The binder covers a patch on the tail terminator from Chromobacterium made up of an alanine-rich helix, a short stretch of strand and the neighbouring loops. It is an 83-residue minibinder that lays its first and fourth helices against this surface.

Target sequence: MTPSDMEAALCAHLAQLTAYPIAWEDVTFTPDLARPYLRVDNLPAGSVAAGIGEDAMNRAAGIFQVMACTATGEGTGLAGQMADQVEALFRRGLALPASDGFVRVDKPPSRGRAIHTDTWSYLPISISYYGYCNP

Starting binder: SRLPYLMLQNDLATVAGKVMANHGASDDDVKEFKDELFGVFNGSGDMEEVRQILVKFADRFNFTPQERYLLKIFLRLLSKAKQ

Predicted structure:
């Protein structure tokens, strides 16, 4: 299993929320103010050896950030509902299948402060994950 | 271990079935898709046959580029998990 496989597993799991369009990282997406959507930003963190020797697995960790994107000026209810669904989907203790291993969620999802622009409001949900990758 | 492979098969069937339903597929359409998909998984296991099934139903139900990218993610994971 590689860090890229872990990202793919997290994306595949998020996709169970079929009610919302998903703006995948570095995939062309044109927002429509009539359609709330989810945006993905994966933030890999450092890796550490999970044993002794050059052949030991690496414990790779990171933050899978999901943004609930809603039209500005309509209150916080819809973004909150979207965040509730994402948080329920990524509960602590989850084990997600990847290529030859699992990606694990080690903390409750964390909801950050909303960012309000003239057109879009963004509510971040941070999902702490880890897995064991080949050296 | 084949557990990730089996779980990814079920996850693909569930997610793609839901996407089909959002595009107007009937329960019978979703059943046809799942029957064809698991016909390959329980038979040859050939990922090219899986890809052809996914393309067939994505075209039939007008999947978006984002939804098609999602199917590519599942194919990559399944192909690696099978080996």
């Amino acid at each position: 299993m590689t860090p890229s496989d872990m990202e793919a597993a997290l994306c595949a799991h998020l996709a169970q929320l079929t009610a919302y369009p998903i703006a995948w990282e570095d995939v062309t997406f044109t927002p429509d103010l009539a359609r709330p959507y989810l945006r993905v930003d994966n933030l890999p963190a450092g890796s550490v050896a999970a044993g002794i020797g050059e052949d030991a697995m690496n414990r790779a960790a990171g933050i899978f950030q999901v943004m609930a994107c809603t039209a500005t000026g309509e209150g916080t209810g819809l973004a909150g509902q979207m965040a509730d669904q994402v948080e329920a989907l990524f509960r602590r203790g989850l084990a997600l299948p990847a290529s030859d291993g699992f990606v694990r969620v080690d903390k409750p999802p964390s909801r950050g402060r909303a960012i309000h622009t003239d057109t879009w409001s963004y509510l971040p949900i941070s999902i702490s994950y880890y897995g064991y990758c080949n050296p | 271990s084949r557990l990730p492979y089996l779980m990814l098969q079920n996850d693909l069937a569930t997610v793609a079935g839901k996407v089909m339903a959002n595009h107007g597929a009937s329960d019978d359409d979703v059943k046809e898709f799942k029957d064809e998909l698991f016909g390959v998984f329980n038979g040859s296991g050939d990922m090219e046959e899986v890809r052809q099934i996914l393309v067939k139903f994505a075209d039939r139900f007008n999947f978006t580029p984002q939804e098609r990218y999602l199917l590519k993610i599942f194919l990559r994971l399944l192909s690696k998990a099978k080996q």

All structures and outcomes here are computed, so every verdict on binding is a prediction from a modelled interface and not a measurement. Each variant carries one mutation in the binder and is compared with the reference, the best design so far, which at first is the starting binder.

Q: Is the binder predicted to bind better or worse after Leu77→Tyr?

A: Far worse. Leu77, on the binder's fourth helix, rests against the target's Asp5, Ala8 and Ala98, between the helix and a loop. With tyrosine there, the model finds no reliable way to seat the binder. The site plausibly suits leucine's size and cannot accommodate a long, rigid ring.

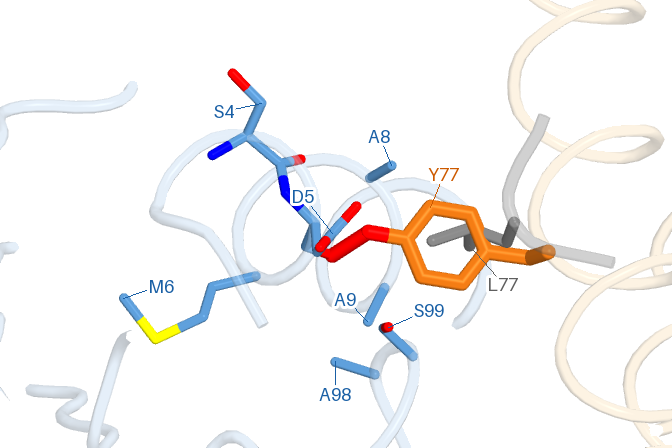
Leu77→Tyr near the target's Asp5, Ala8 and Ala98, with the old side chain gray, the new one orange and target residues blue. These views use one predicted model apiece and draw its polar contacts as dashes; some don't hold up in repeat predictions, and the text doesn't count them.

Q: Is predicted binding diminished in the Ile73→Phe variant?

A: Yes, greatly. The binder's Ile73, one turn before Leu77, lies on the target's Ala8, and the phenylalanine variant has no dependable bound arrangement. An alanine lets a partner helix come very close, which may leave an aromatic ring too little room.

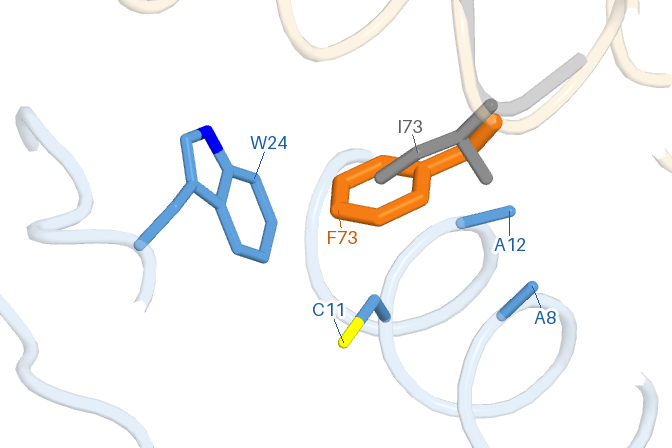
Ile73→Phe with the target's Ala8, Cys11, Ala12 and Trp24.

Q: Is this binder improved by Leu77→Trp?

A: It appears not; predicted binding worsens sharply. Leucine's fit against the target's Asp5, Ala8 and Ala98 gives way to a complex that cannot be modelled with confidence. Tryptophan is even bulkier than tyrosine, so crowding is again a reasonable inference.

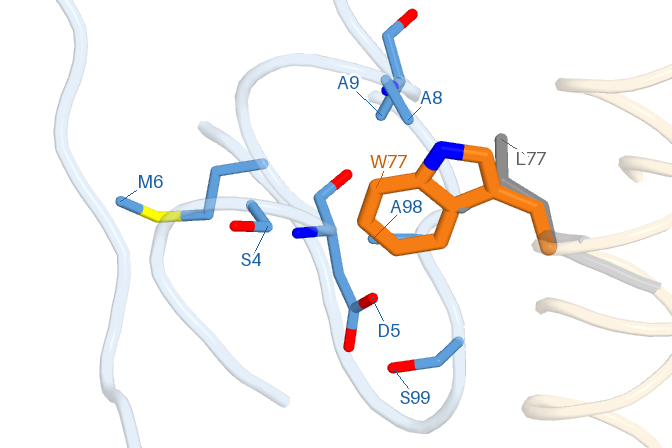
Leu77→Trp, laid onto the earlier design's pose, near the target's Asp5, Ala8 and Ala98.

Q: If we introduce Pro65→Lys, should we expect the binder to improve?

A: Yes, improvement is expected. Pro65, at the start of the binder's fourth helix, has no lasting contact with the target. Lysine reaches a target loop, lying against Val27 and hydrogen bonding to Thr28, although the binder's Lys80 loses touch with the target's Ser99. A long carbon chain with a polar tip seems well suited to this hydrophobic and polar pair. The variant becomes the reference.

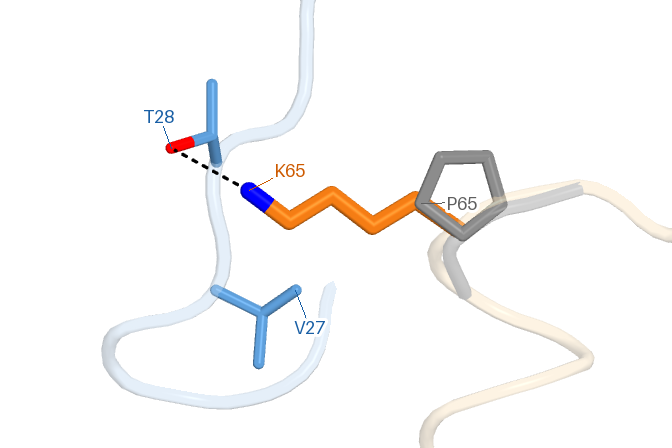
Pro65→Lys beside the target's Val27 and Thr28.

Q: Does Pro4→Ile leave predicted binding unchanged?

A: Yes, essentially unchanged. In the reference, Pro4 on the binder's first helix touches the target's Pro97 and Phe102. Isoleucine keeps both and adds Asp100 and Gly101. Elsewhere, the binder's Lys80 regains the target's Ser99, while its Leu3 comes away from Phe102. The gains and the loss may offset each other, and Pro4 stays.

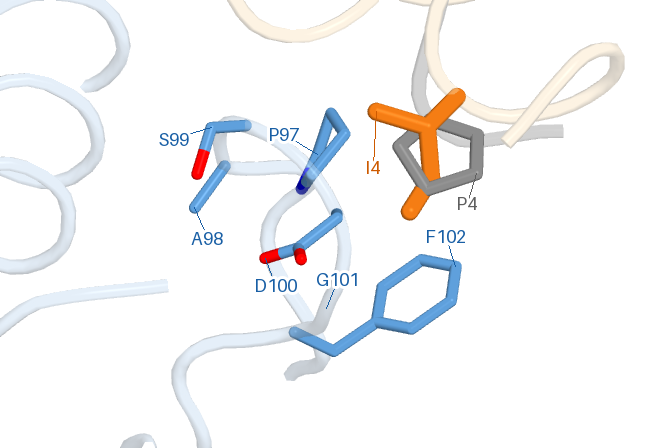
Pro4→Ile beside the target's stretch from Pro97 to Phe102.

Q: True or false: Thr14→Glu strengthens predicted binding.

A: False; it is about the same. Thr14, on the binder's first helix, only grazes the target's Gln16, and glutamate finds no regular partner. With little contact to lose and none gained, the position seems peripheral. The mutation is not kept.

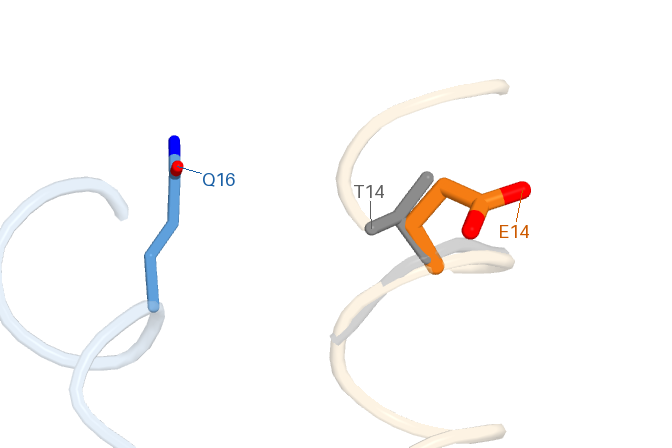
Thr14→Glu near the target's Gln16.

Q: Should the binder bind better or worse after Leu77→Phe?

A: Far worse, the model predicts. Leucine sits against the target's Asp5, Ala8 and Ala98, whereas phenylalanine yields no trustworthy placement of the binder. Since this ring has no polar group, the trouble shared by the aromatic variants is more likely size and shape than polarity.

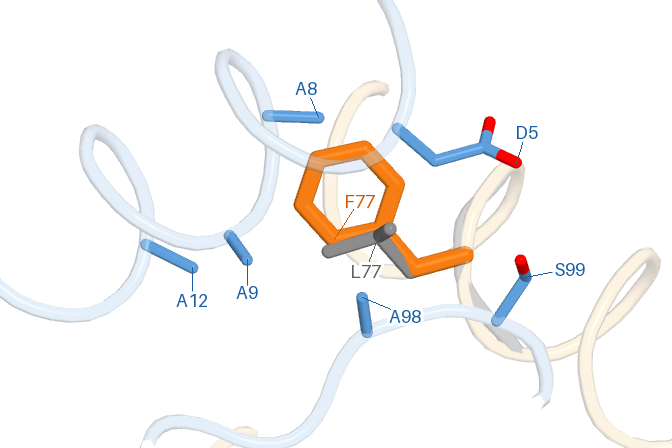
Leu77→Phe, laid onto the earlier design's pose, near the target's Asp5, Ala8 and Ala98.

Q: Is modelled binding diminished in the Lys65→Glu variant?

A: Yes, diminished. The binder's lysine lies on the target's Val27 and hydrogen bonds to Thr28, while glutamate merely brushes Thr28. Glutamate is shorter and cannot normally donate a hydrogen bond, and its negative charge may also be unwelcome. Like the original proline, it fails to engage the loop, so Lys65 remains.

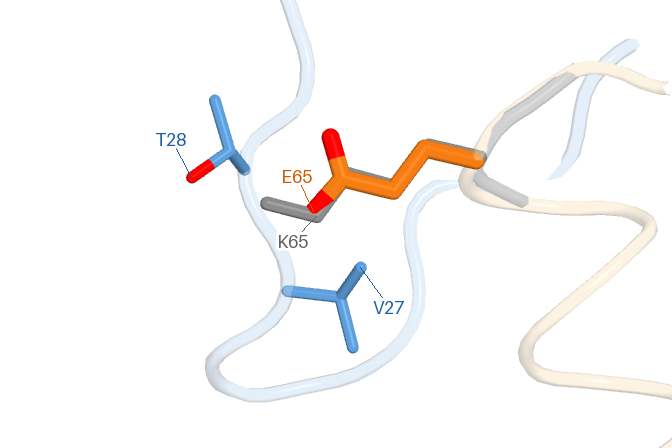
Lys65→Glu beside the target's Val27 and Thr28.

Q: Is this binder improved by Phe74→Leu?

A: It appears not; predicted binding is much weaker. Both side chains, on the binder's fourth helix, touch the target's Ala12, but their surroundings shift. The binder's Leu70 picks up Ala12 and its Leu77 picks up Ala9, while its Val15 loses the target's Ala15 and Gln16. The ring may fill space that keeps both binder helices seated together.

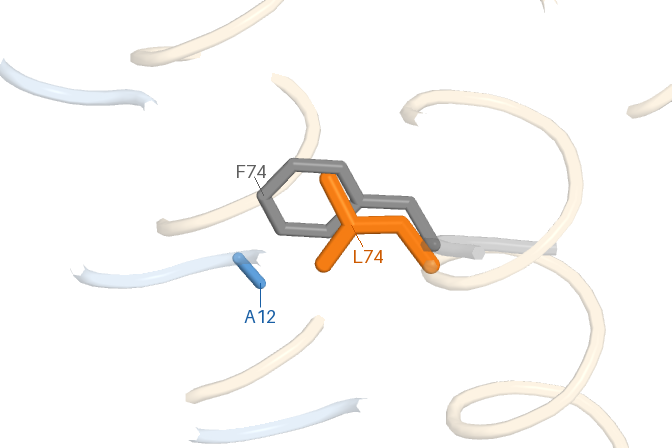
Phe74→Leu at the target's Ala12.

Q: If we introduce Val15→Asn, should we expect the binder to improve?

A: No, expect a large decline. Val15, on the binder's first helix, nestles against the target's Ala15 and Gln16, whereas asparagine only skims these and Ala12. The binder's Leu70 also loses the target's Trp24, and its Asn22 moves its hydrogen bond from the backbone of the target's Thr18 to the side chain. A polar amide is probably a poor substitute where close nonpolar packing is needed.

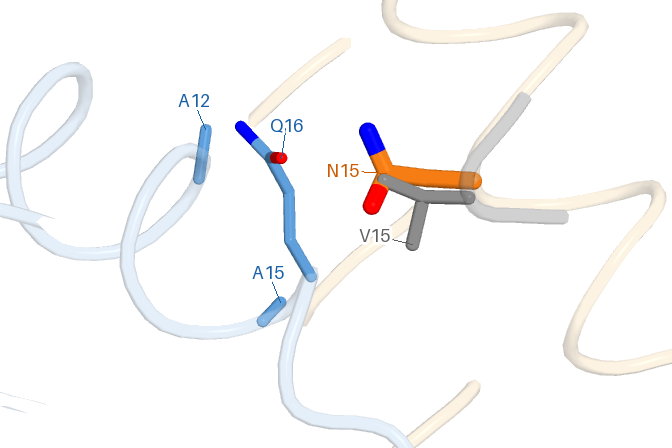
Val15→Asn with the target's Ala12, Ala15 and Gln16.

Q: Does Leu8→Val leave predicted binding unchanged?

A: No, it goes down steeply. Valine, like leucine, reaches the target's Pro97 from the binder's first helix. However, the binder's Leu3 loses the target's Phe102, its Leu77 trades Asp5 for Ala9, and its Lys80 gains Ser99. These shifts hardly explain so large a drop. Valine is shorter and less comfortable in a helix, so it may loosen the binder's own packing.

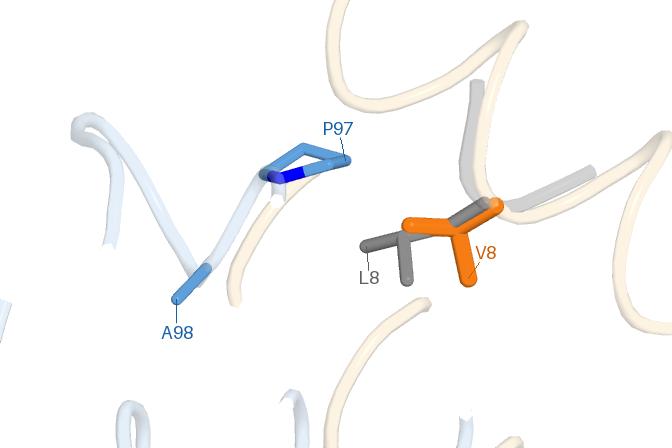
Leu8→Val beside the target's Pro97 and Ala98.

Q: True or false: Leu70→Pro strengthens predicted binding.

A: True, it improves. Proline often disrupts a helix, yet here, in the binder's fourth, it keeps leucine's contacts with the target's Ala15 and Trp24. The binder gains hydrogen bonds from Lys18 to the backbone of the target's Gln16 and from Asn22 to the side chain of Thr18. Its Lys80 returns to Ser99, though its Gln66 no longer packs against Trp24. The compact ring may let the binder settle more snugly. This variant, carrying Lys65 and Pro70, becomes the reference.

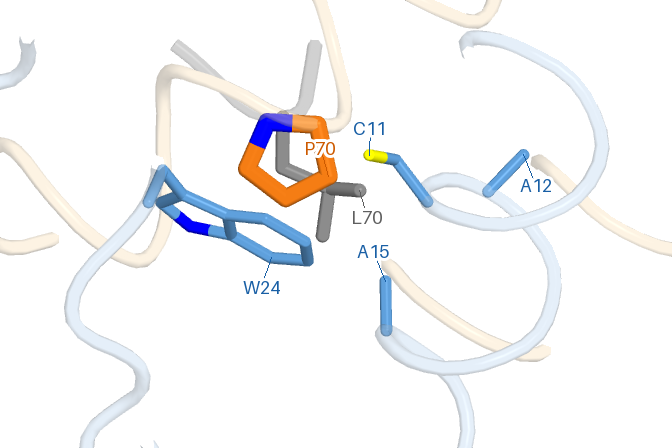
Leu70→Pro with the target's Cys11, Ala12, Ala15 and Trp24.

Q: Is the binder predicted to bind better or worse after Ile73→Tyr?

A: Worse, apparently. Tyrosine keeps isoleucine's contact with the target's Ala8 and extends to Cys11, while the binder's Pro4 gains Pro97 and its Leu77 gains Ala9. The added contacts bring no benefit, perhaps because a ring fits awkwardly here. Phenylalanine fared worse still, but on an earlier reference, so the difference cannot be credited to the hydroxyl.

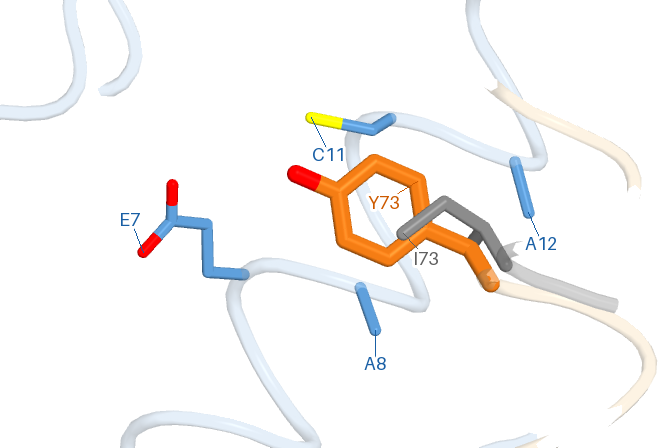
Ile73→Tyr with the target's Glu7, Ala8, Cys11 and Ala12.

Q: Is predicted binding diminished in the Tyr69→Leu variant?

A: Yes, diminished. Tyr69, on the binder's fourth helix, spans the target's Trp24 and Val27. Leucine holds on to Trp24 alone, and the binder's Lys80 slips off the target's Ser99. A broad ring seems better able to cover these two hydrophobic loop residues, and Tyr69 is retained.

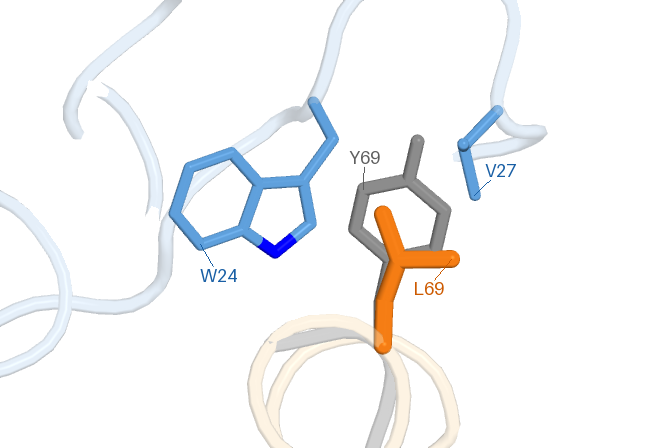
Tyr69→Leu beside the target's Trp24 and Val27.

Q: Is this binder improved by Arg76→Lys?

A: It appears not; the prediction hardly changes. In the reference, Arg76 on the binder's fourth helix leans on the target's Ser4, hydrogen bonds to its backbone and forms a salt bridge with Asp5. Lysine keeps the charge but only glances off both residues. Those polar contacts may be worth little because water competes for them. Arg76 stays.

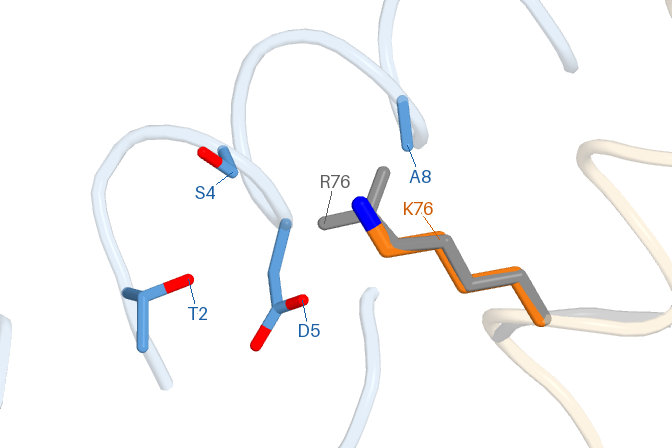
Arg76→Lys near the target's Thr2, Ser4, Asp5 and Ala8.

Q: If we introduce Asp11→Asn, should we expect the binder to improve?

A: No, expect no meaningful change. Aspartate and asparagine alike, on the binder's first helix, make only faint contact with the target's Gln16 and Pro97. Neither target residue is charged, which may be why removing the charge matters so little. The reference keeps Asp11.

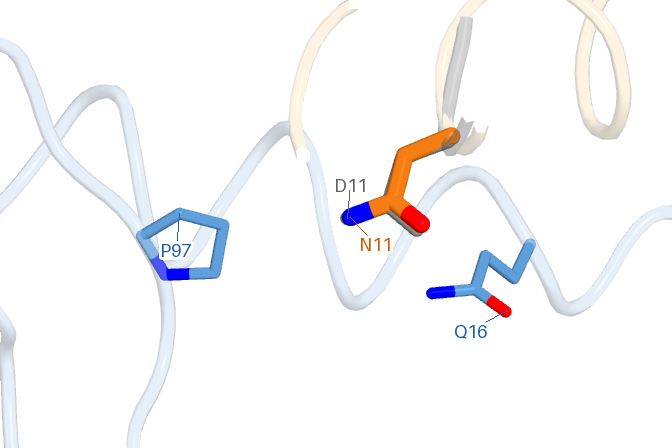
Asp11→Asn with the target's Gln16 and Pro97.

Q: Does Arg76→Ser leave predicted binding unchanged?

A: Yes, more or less. Serine gives up all of arginine's contacts with the target's Ser4 and Asp5, and the binder's Lys80 stops packing against Asp5. Together with the lysine variant, this suggests that neither the reach nor the charge at position 76 is needed, however convincing the salt bridge looks. The reference is unaltered.

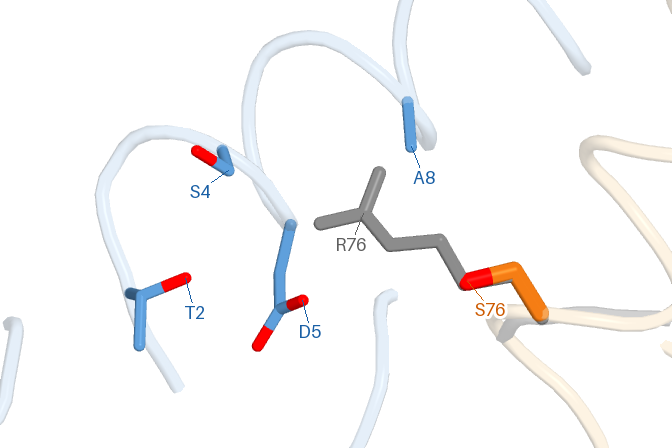
Arg76→Ser near the target's Thr2, Ser4, Asp5 and Ala8.

Q: True or false: Leu3→Ile strengthens predicted binding.

A: False; it is essentially unchanged. Leu3, at the tip of the binder's first helix, rests on the target's Phe102. Isoleucine scarcely reaches that ring, while the binder's Ser1 gains contact with the target's Asp100. This end of the helix seems able to rearrange at little cost, and Leu3 is kept.

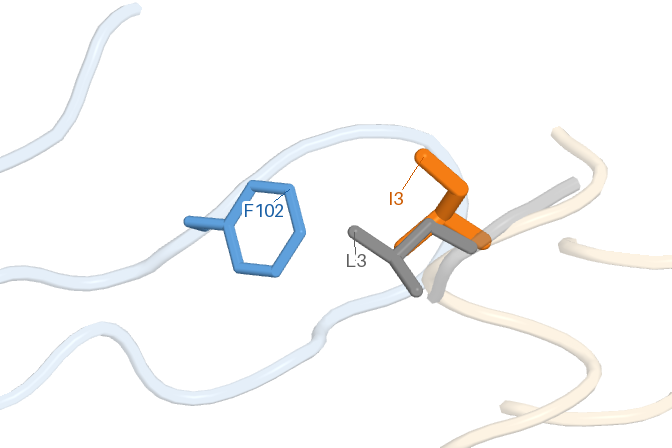
Leu3→Ile beside the target's Phe102.

Q: Should the binder bind better or worse after Leu77→Gly?

A: Far worse, by prediction. Without a side chain, the binder's position 77 loses its hold on the target's Asp5, Ala8 and Ala98. Glycine probably leaves a gap and may also weaken the helix. Taken with the aromatic variants, this suggests a site that must be filled but not overfilled.

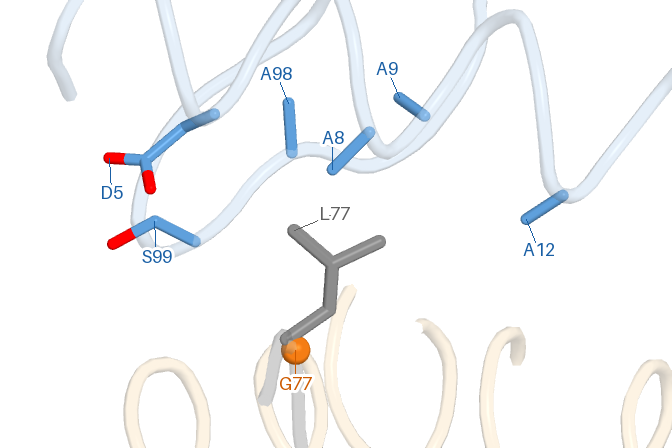
Leu77→Gly near the target's Asp5, Ala8 and Ala98.

The best design overall is the starting binder with Pro65→Lys/Leu70→Pro. It is predicted to bind far better than the start, and its interface is modelled with confidence. In this model the binder's Lys65 still lies on the target's Val27, though its hydrogen bond to Thr28 is no longer seen.

Final binder: SRLPYLMLQNDLATVAGKVMANHGASDDDVKEFKDELFGVFNGSGDMEEVRQILVKFADRFNFTKQERYPLKIFLRLLSKAKQ

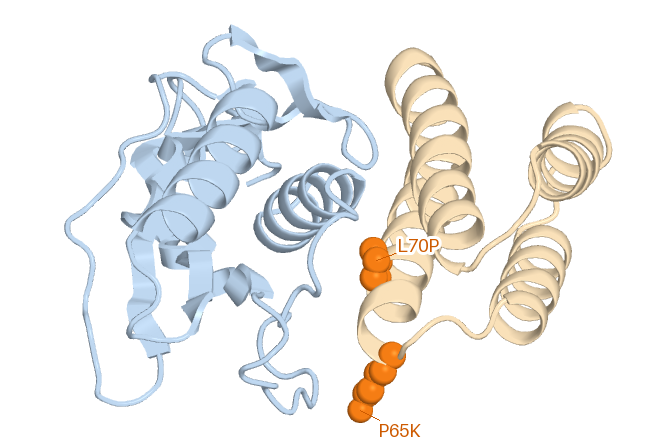
The whole final complex, with the target pale blue, the binder pale orange and the side chains that differ from the start as orange spheres.

For this target, the predictions favor closely fitted nonpolar side chains along the alanine-rich helix. On the binder, that means Leu77 between the target's Ala8 and Ala98, Ile73 on Ala8, the ring of Phe74 on Ala12, Val15 against Ala15 and Gln16, and compact Pro70 by Ala15 and Trp24. The binder's Leu8 is preferred at the target's Pro97. At the target's loop around Trp24, Val27 and Thr28, they favor an aromatic ring at binder position 69 and lysine's long reach at 65.

The predictions argue against aromatic rings at binder positions 73 and 77, glycine at 77, trimming the side chains at 8, 69 or 74, a polar amide at 15 and glutamate at 65. Binder positions 3, 4, 11, 14 and 76 tolerate the mutations tried without benefiting from them. Throughout, a good fit seems to matter more to predicted binding than extra contacts.